Side-chain swaps in a minibinder for a cyanobacterial acetyltransferase

The target is an acetyltransferase from Cyanobacteriota, possibly a single domain of it: MAENLETKASETQDSSLDREAVTPQDIAEVILEFEQYRQRLIDEMTTVAQKAKLPKSKMMARLEPELAQIDATLENLRTQHAALTSN

The starting design is a 70-residue minibinder: DPEANEPPAVAVARERRLAPILPPEMYLILLLYFRGRLQRRARRDGPSPAVEKAIRDFTEMIKATERKLQ

The two are predicted to dock like this:
Amino acid sequence: MAENLETKASETQDSSLDREAVTPQDIAEVILEFEQYRQRLIDEMTTVAQKAKLPKSKMMARLEPELAQIDATLENLRTQHAALTSN
Amino acid sequence: DPEANEPPAVAVARERRLAPILPPEMYLILLLYFRGRLQRRARRDGPSPAVEKAIRDFTEMIKATERKLQ
């Protein structure tokens, strides 16, 4: 079977593998990943609460410490992103 | 820009750059997430040397981060 790789993806950048400095694009991607992760946590807990017929507000309180940590991280990342894009 | 086709080595390099700017607990979450995506990709599409290497690289980074949290 011939190897049929998706190697021609649009990410054919030649020097990104050896950079030390964080770029605005790196930060933007991480912000998106943590936003998606945050939403998945909420959706999963909402589903669990619905299926178990438990109060949603009480189940969401169990996520609060993790959501707060994610939100603090996102705030820091957004600040860093803004700083890098202002020149 | 589908992440599904991102070269695995590019993802590893990006995540290495992020280690100093994330709390170790948050960094670990991100590493586990990316390794899981690559593992599912490998099960779906079959073995690939680039994917297998990236899984090993993420595993080493996960272990290093777990040691920081101990």
């Amino acid at each position: 079977m011939a190897e049929n790789l998706e190697t021609k993806a649009s990410e054919t950048q030649d020097s990104s593998l050896d950079r030390e400095a964080v770029t605005p694009q790196d930060i933007a991607e991480v912000i998106l990943e943590f936003e998606q992760y945050r939403q998945r946590l909420i959706d999963e807990m909402t589903t669990v609460a619905q299926k178990a017929k438990l109060p949603k507000s009480k189940m969401m309180a169990r996520l609060e410490p993790e959501l707060a940590q994610i939100d603090a991280t996102l705030e820091n990342l957004r600040t860093q992103h803004a700083a890098l894009t202002s020149n | 820009d589908p992440e599904a086709n991102e070269p695995p080595a590019v993802a590893v390099a990006r995540e290495r750059r992020l280690a100093p700017i994330l709390p170790p607990e948050m960094y670990l979450i991100l590493l586990l997430y990316f390794r899981g995506r690559l593992q599912r990709r490998a099960r779906r599409d079959g073995p690939s040397p680039a994917v297998e290497k990236a899984i090993r690289d993420f595993t080493e980074m996960i272990k290093a981060t777990e040691r920081k949290l101990q």

Nothing here is measured in the lab; the structures and the binding effects are all computed predictions.

What happens to binding in the L18V+F34S design? It is predicted to go down, so the starting design remains the baseline. There, the binder's Leu18, on its first helix, rests against the target's Val30, and the binder's Phe34, on its second, lies against the target's Glu33. With both side chains shortened, no reliable bound arrangement emerges, and this design alone cannot divide the blame.

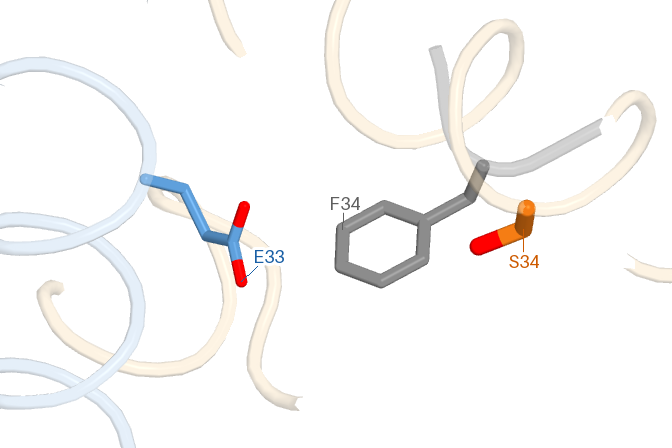
F34S beside the target's Glu33, overlaid on the baseline pose, with the old side chain gray, the new one orange and the target blue. Each close-up shows one of several predicted models, with close polar atoms joined by dashes; only those that persist from model to model count as bonds in the text.

Does F34I make the binder bind the target better? Yes, predicted binding goes up sharply, and this becomes the baseline. Isoleucine only grazes the target's Glu33, but the binder's neighboring Tyr33 now meets the target's Tyr37. A more compact hydrophobic residue may let the helix settle better. The gain comes even though the binder's Arg14 loses its salt bridge to the target's Glu29, and the Arg40 residues of the two chains draw close.

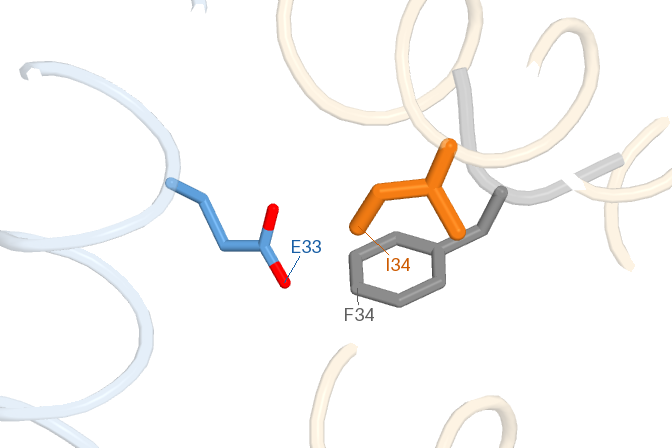
F34I beside the target's Glu33.

Does L18V+K63E leave the target bound more firmly than the baseline does? No, far less firmly, by prediction. The binder's Leu18 had touched the target's Val30, whereas its Lys63, on the third helix, had no lasting contact. The new design cannot be placed with confidence. Location makes L18V the likelier cause, though the pair does not prove it.

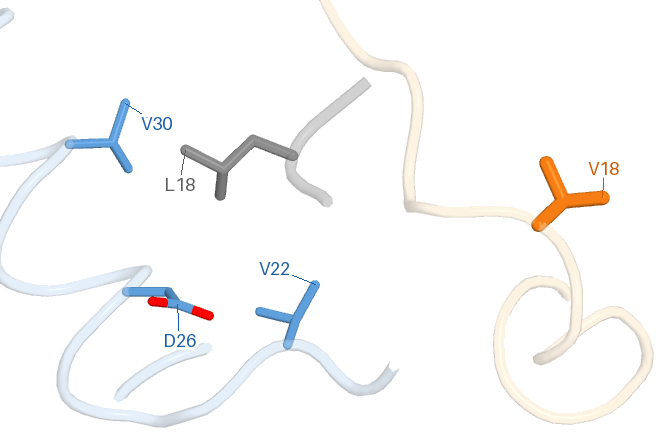
L18V overlaid on the baseline pose, near the target's Val22, Asp26 and Val30.

What's the binding verdict on R17Y+M26V? Unfavorable: much weaker predicted binding, with no dependable pose. In the baseline, the binder's Arg17 lies along the target's Glu20 and forms a salt bridge with its Asp26. The binder's Met26, on the second helix, reaches among the target's Phe34, Gln69, Ile70 and Thr73. Tyrosine gives up the charge and valine the reach, and either could matter.

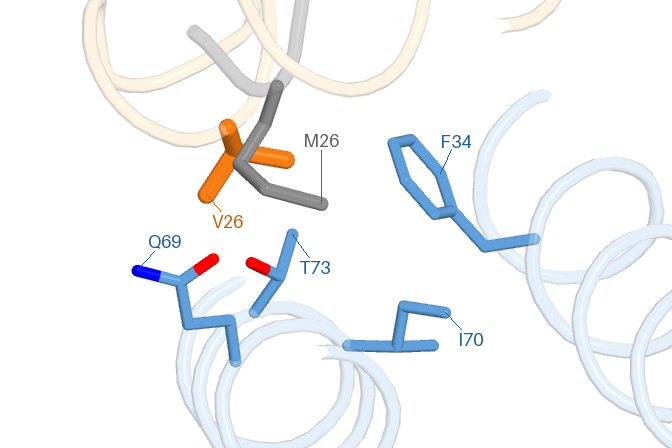
M26V with the target's Phe34, Gln69, Ile70 and Thr73.

Does R17P+L18F weaken or strengthen binding to the target? It greatly weakens modelled binding and leaves the binder's position uncertain. Proline cannot keep the salt bridge to the target's Asp26 and tends to disrupt helices, while phenylalanine puts a rigid ring where leucine met the target's Val30.

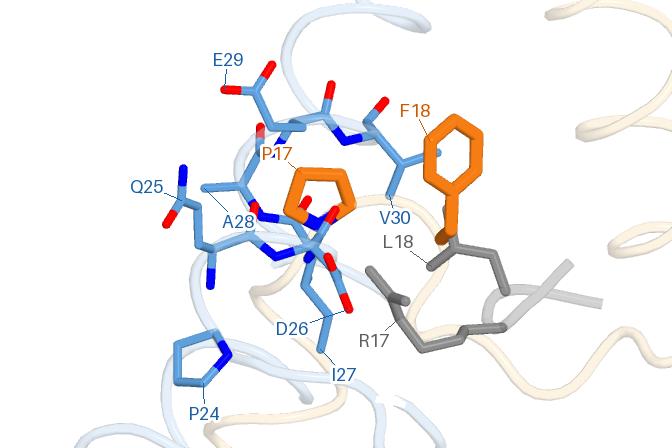
R17P+L18F overlaid on the baseline pose, along the target's Pro24 to Val30.

What happens to binding with K63E alone? It is expected to stay about the same, and the swap is not kept. Neither lysine nor glutamate holds a steady contact here, and a new touch between the binder's Ala13 and the target's Leu17 brings no clear benefit. This points to L18V as the trouble in L18V+K63E.

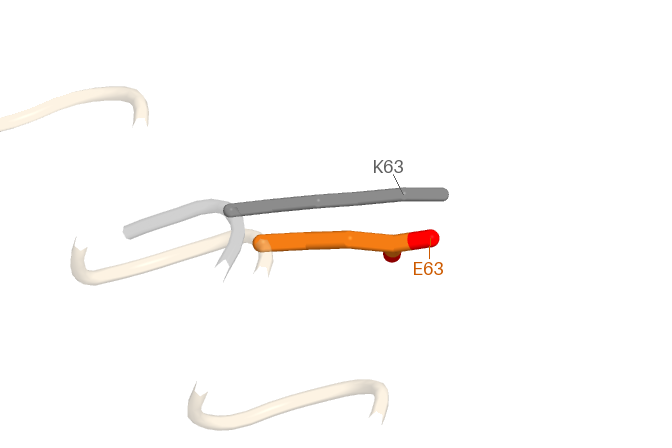
K63E, with no target residue near enough to draw.

Does M26S+R37N improve binding? No, it is predicted to bind far worse. The binder's Ser26 touches and hydrogen-bonds to the target's Thr73 but loses methionine's other partners. Further along that helix, Asn37 trades a salt bridge with the target's Glu33 for a hydrogen bond to the target's Arg40. The binder shifts, and its Leu22 leaves the target's Phe34. The new hydrogen bonds seem poor compensation for the lost packing and charge pairing.

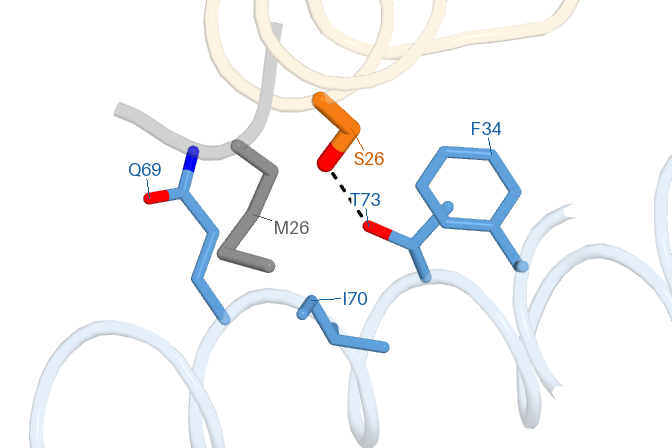
M26S with the target's Phe34, Gln69, Ile70 and Thr73.

Is the target held more firmly with L18V on its own? No, much less firmly in the prediction, which finds no convincing complex. Valine is shorter than leucine and less comfortable in a helix, so in this baseline it may struggle to maintain the contact with the target's Val30.

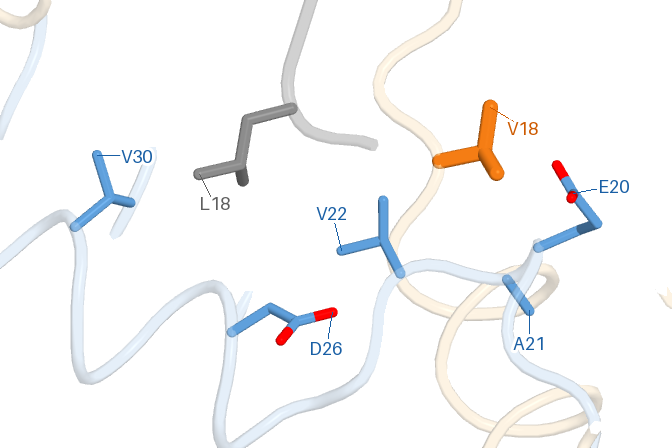
L18V overlaid on the baseline pose, with target residues including Val22, Asp26 and Val30.

What's the verdict on R14K+L18V? Unfavorable: computed binding is far weaker, again without a settled pose. The binder's Arg14, one helical turn from Leu18, had lain against the target's Asp26 and Glu29. Lysine keeps the positive charge but does not rescue L18V, which masks any cost of its own.

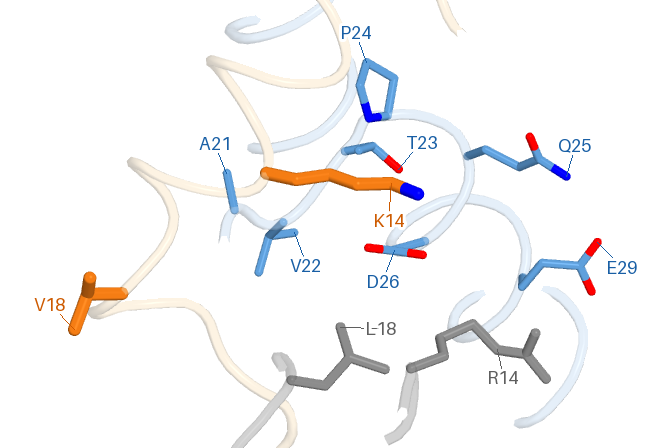
R14K+L18V overlaid on the baseline pose, with target residues including Val22, Asp26 and Glu29.

Does M26A weaken or strengthen binding? It weakens predicted binding severely, and no trustworthy pose remains. Alanine's lone methyl group presumably cannot fill the space among the target's Phe34, Gln69, Ile70 and Thr73. This single swap isolates the importance of the binder's Met26, and agrees with the designs that put valine or serine there.

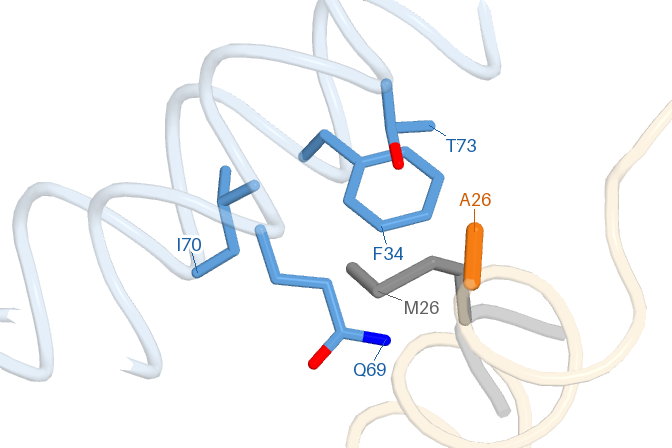
M26A with the target's Phe34, Gln69, Ile70 and Thr73.

What happens to binding in the L18H design? It is predicted to fall steeply, with the binder finding no clear seat. Histidine's polar ring is probably a poor partner for the target's nonpolar Val30. The baseline still carries only F34I.

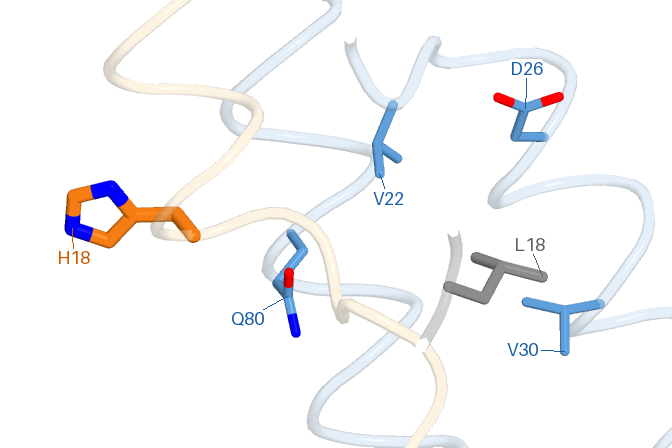
L18H overlaid on the baseline pose, near the target's Val22, Asp26, Val30 and Gln80.

Does E3F+A42L make the binder bind better? Yes, predicted binding goes up, and both swaps join the baseline. Glu3, in the binder's opening loop, had only brushed the target's Gln36; Phe3 spreads across the target's Glu29, Leu32, Glu33 and Gln36. The binder's Asp1 gains a hydrogen bond to that Gln36, and its Arg14 regains the salt bridge to the target's Glu29. Position 42, on the binder's second helix, has no stable contact before or after. Replacing an acid with a ring beside acidic target residues is the likelier explanation, but neither swap is tested alone.

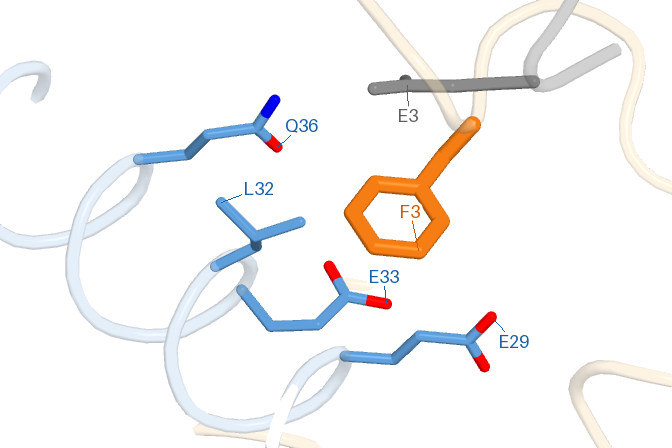
E3F with the target's Glu29, Leu32, Glu33 and Gln36.

Does L22Y+Y33N leave the target bound more firmly than this baseline does? No, the predicted grip is far looser and the pose unresolved. The binder's Leu22, in the loop between its first two helices, had nestled against the target's Phe34 and Leu77, and the binder's Tyr33 had covered the target's Gln36, Tyr37 and Arg40. Tyrosine may crowd the first site, and asparagine may be too small for the second.

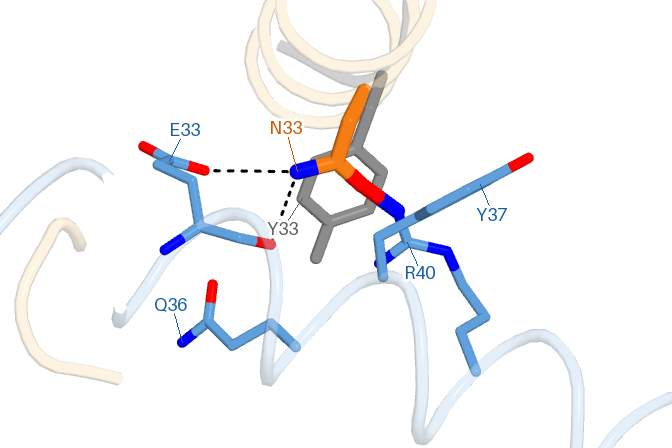
Y33N with the target's Glu33, Gln36, Tyr37 and Arg40.

What's the binding verdict on E15A+L18V? Favorable: stronger predicted binding, and both swaps are carried forward. Ala15 removes a negative charge on the binder's first helix that sat near the target's Glu33. The binder's Val18 now holds the contact with the target's Val30, joined by the binder's Arg14, while the binder's Ile21 meets the target's Ile27. Relieving the repulsion may let the helix sit close enough for valine to suffice. However, the baseline has also gained E3F+A42L since L18V was last tried, so E15A cannot take sole credit.

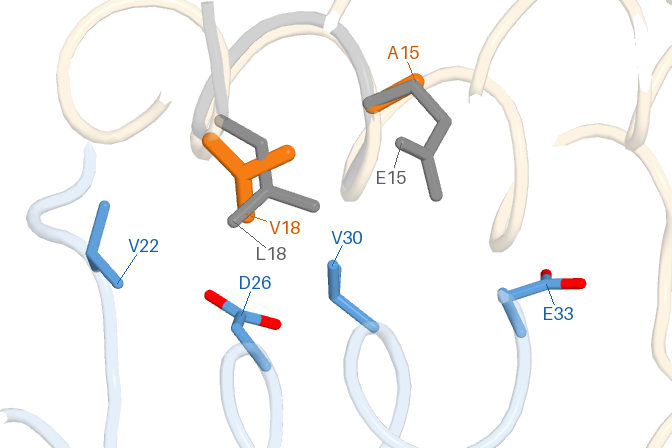
E15A+L18V with the target's Val22, Asp26, Val30 and Glu33.

Does R17P weaken or strengthen binding? It weakens it greatly in the prediction, leaving no well-defined complex. The binder gives up the arginine that touched the target's Glu20 and paired with its Asp26. Lost charge would fit every design that replaces Arg17, though proline may also distort the helix.

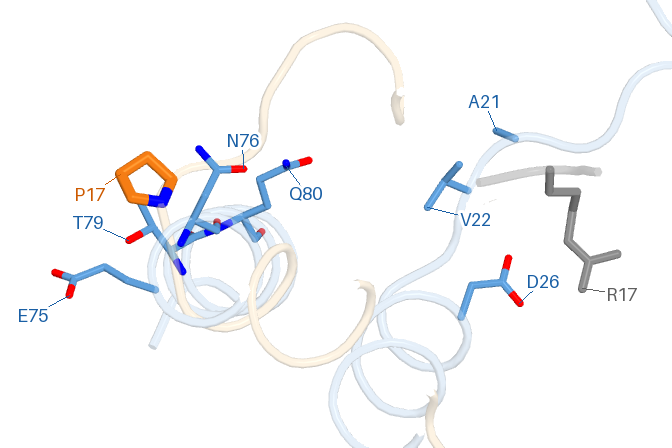
R17P overlaid on the baseline pose, with target residues including Ala21, Val22 and Asp26.

What happens to binding in the P2A design? It is expected to go down, so the swap is dropped. The binder's Pro2 had only skimmed the target's Leu32 and Gln36. Ala2 finds the target's Glu29, but the neighboring Phe3 loses its hold on the target's Leu32 and Gln36. Proline's stiffness may help aim that ring.

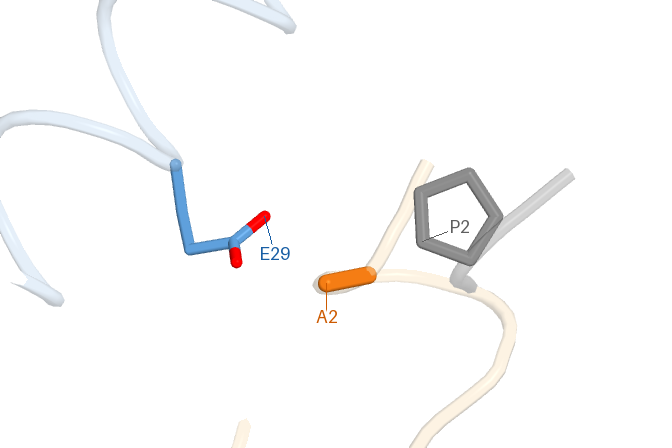
P2A near the target's Glu29, with the old binder overlaid on the new pose.

The best design overall carries E3F+E15A+L18V+F34I+A42L and is predicted to bind far better than the start, with a confidently modelled interface: DPFANEPPAVAVARARRVAPILPPEMYLILLLYIRGRLQRRLRRDGPSPAVEKAIRDFTEMIKATERKLQ

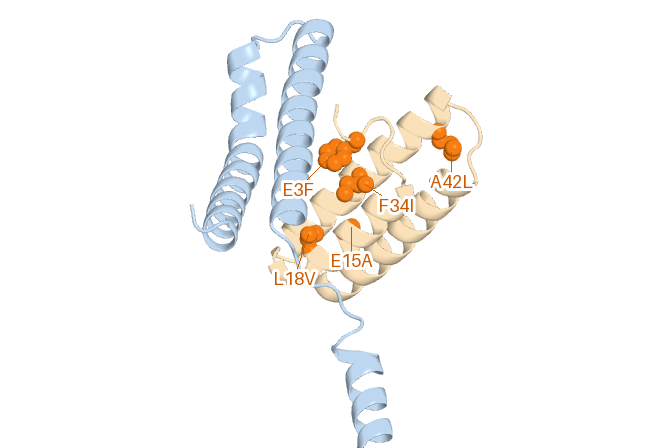
The whole final complex, with the target pale blue, the binder pale orange and the side chains that differ from the start as orange spheres.

The predictions favor a binder that covers this target's helices with well-fitted hydrophobic side chains. Binder position 26 wants methionine's long reach toward the target's Phe34 and Ile70, with the binder's Leu22 and Leu30 sharing that same phenylalanine. The binder's Ile29 and Tyr33 cover the target's Tyr37, and binder position 34 does much better with isoleucine than phenylalanine. Binder position 18 needs an aliphatic partner for the target's Val30: leucine serves, while valine succeeds only in the design that also has Phe3, Ala15 and Leu42. At the binder's tip, the predictions favor keeping Pro2 beside an aromatic Phe3.

Around that packing, the target's acidic Asp26, Glu29 and Glu33 are met by the binder's Arg14, Arg17 and Arg37, and the best design has shed its glutamates at positions 3 and 15. The predictions argue against shortening the binder's Met26, replacing its Arg17, putting a ring at its position 18, or trading broad packing and salt bridges for small polar side chains.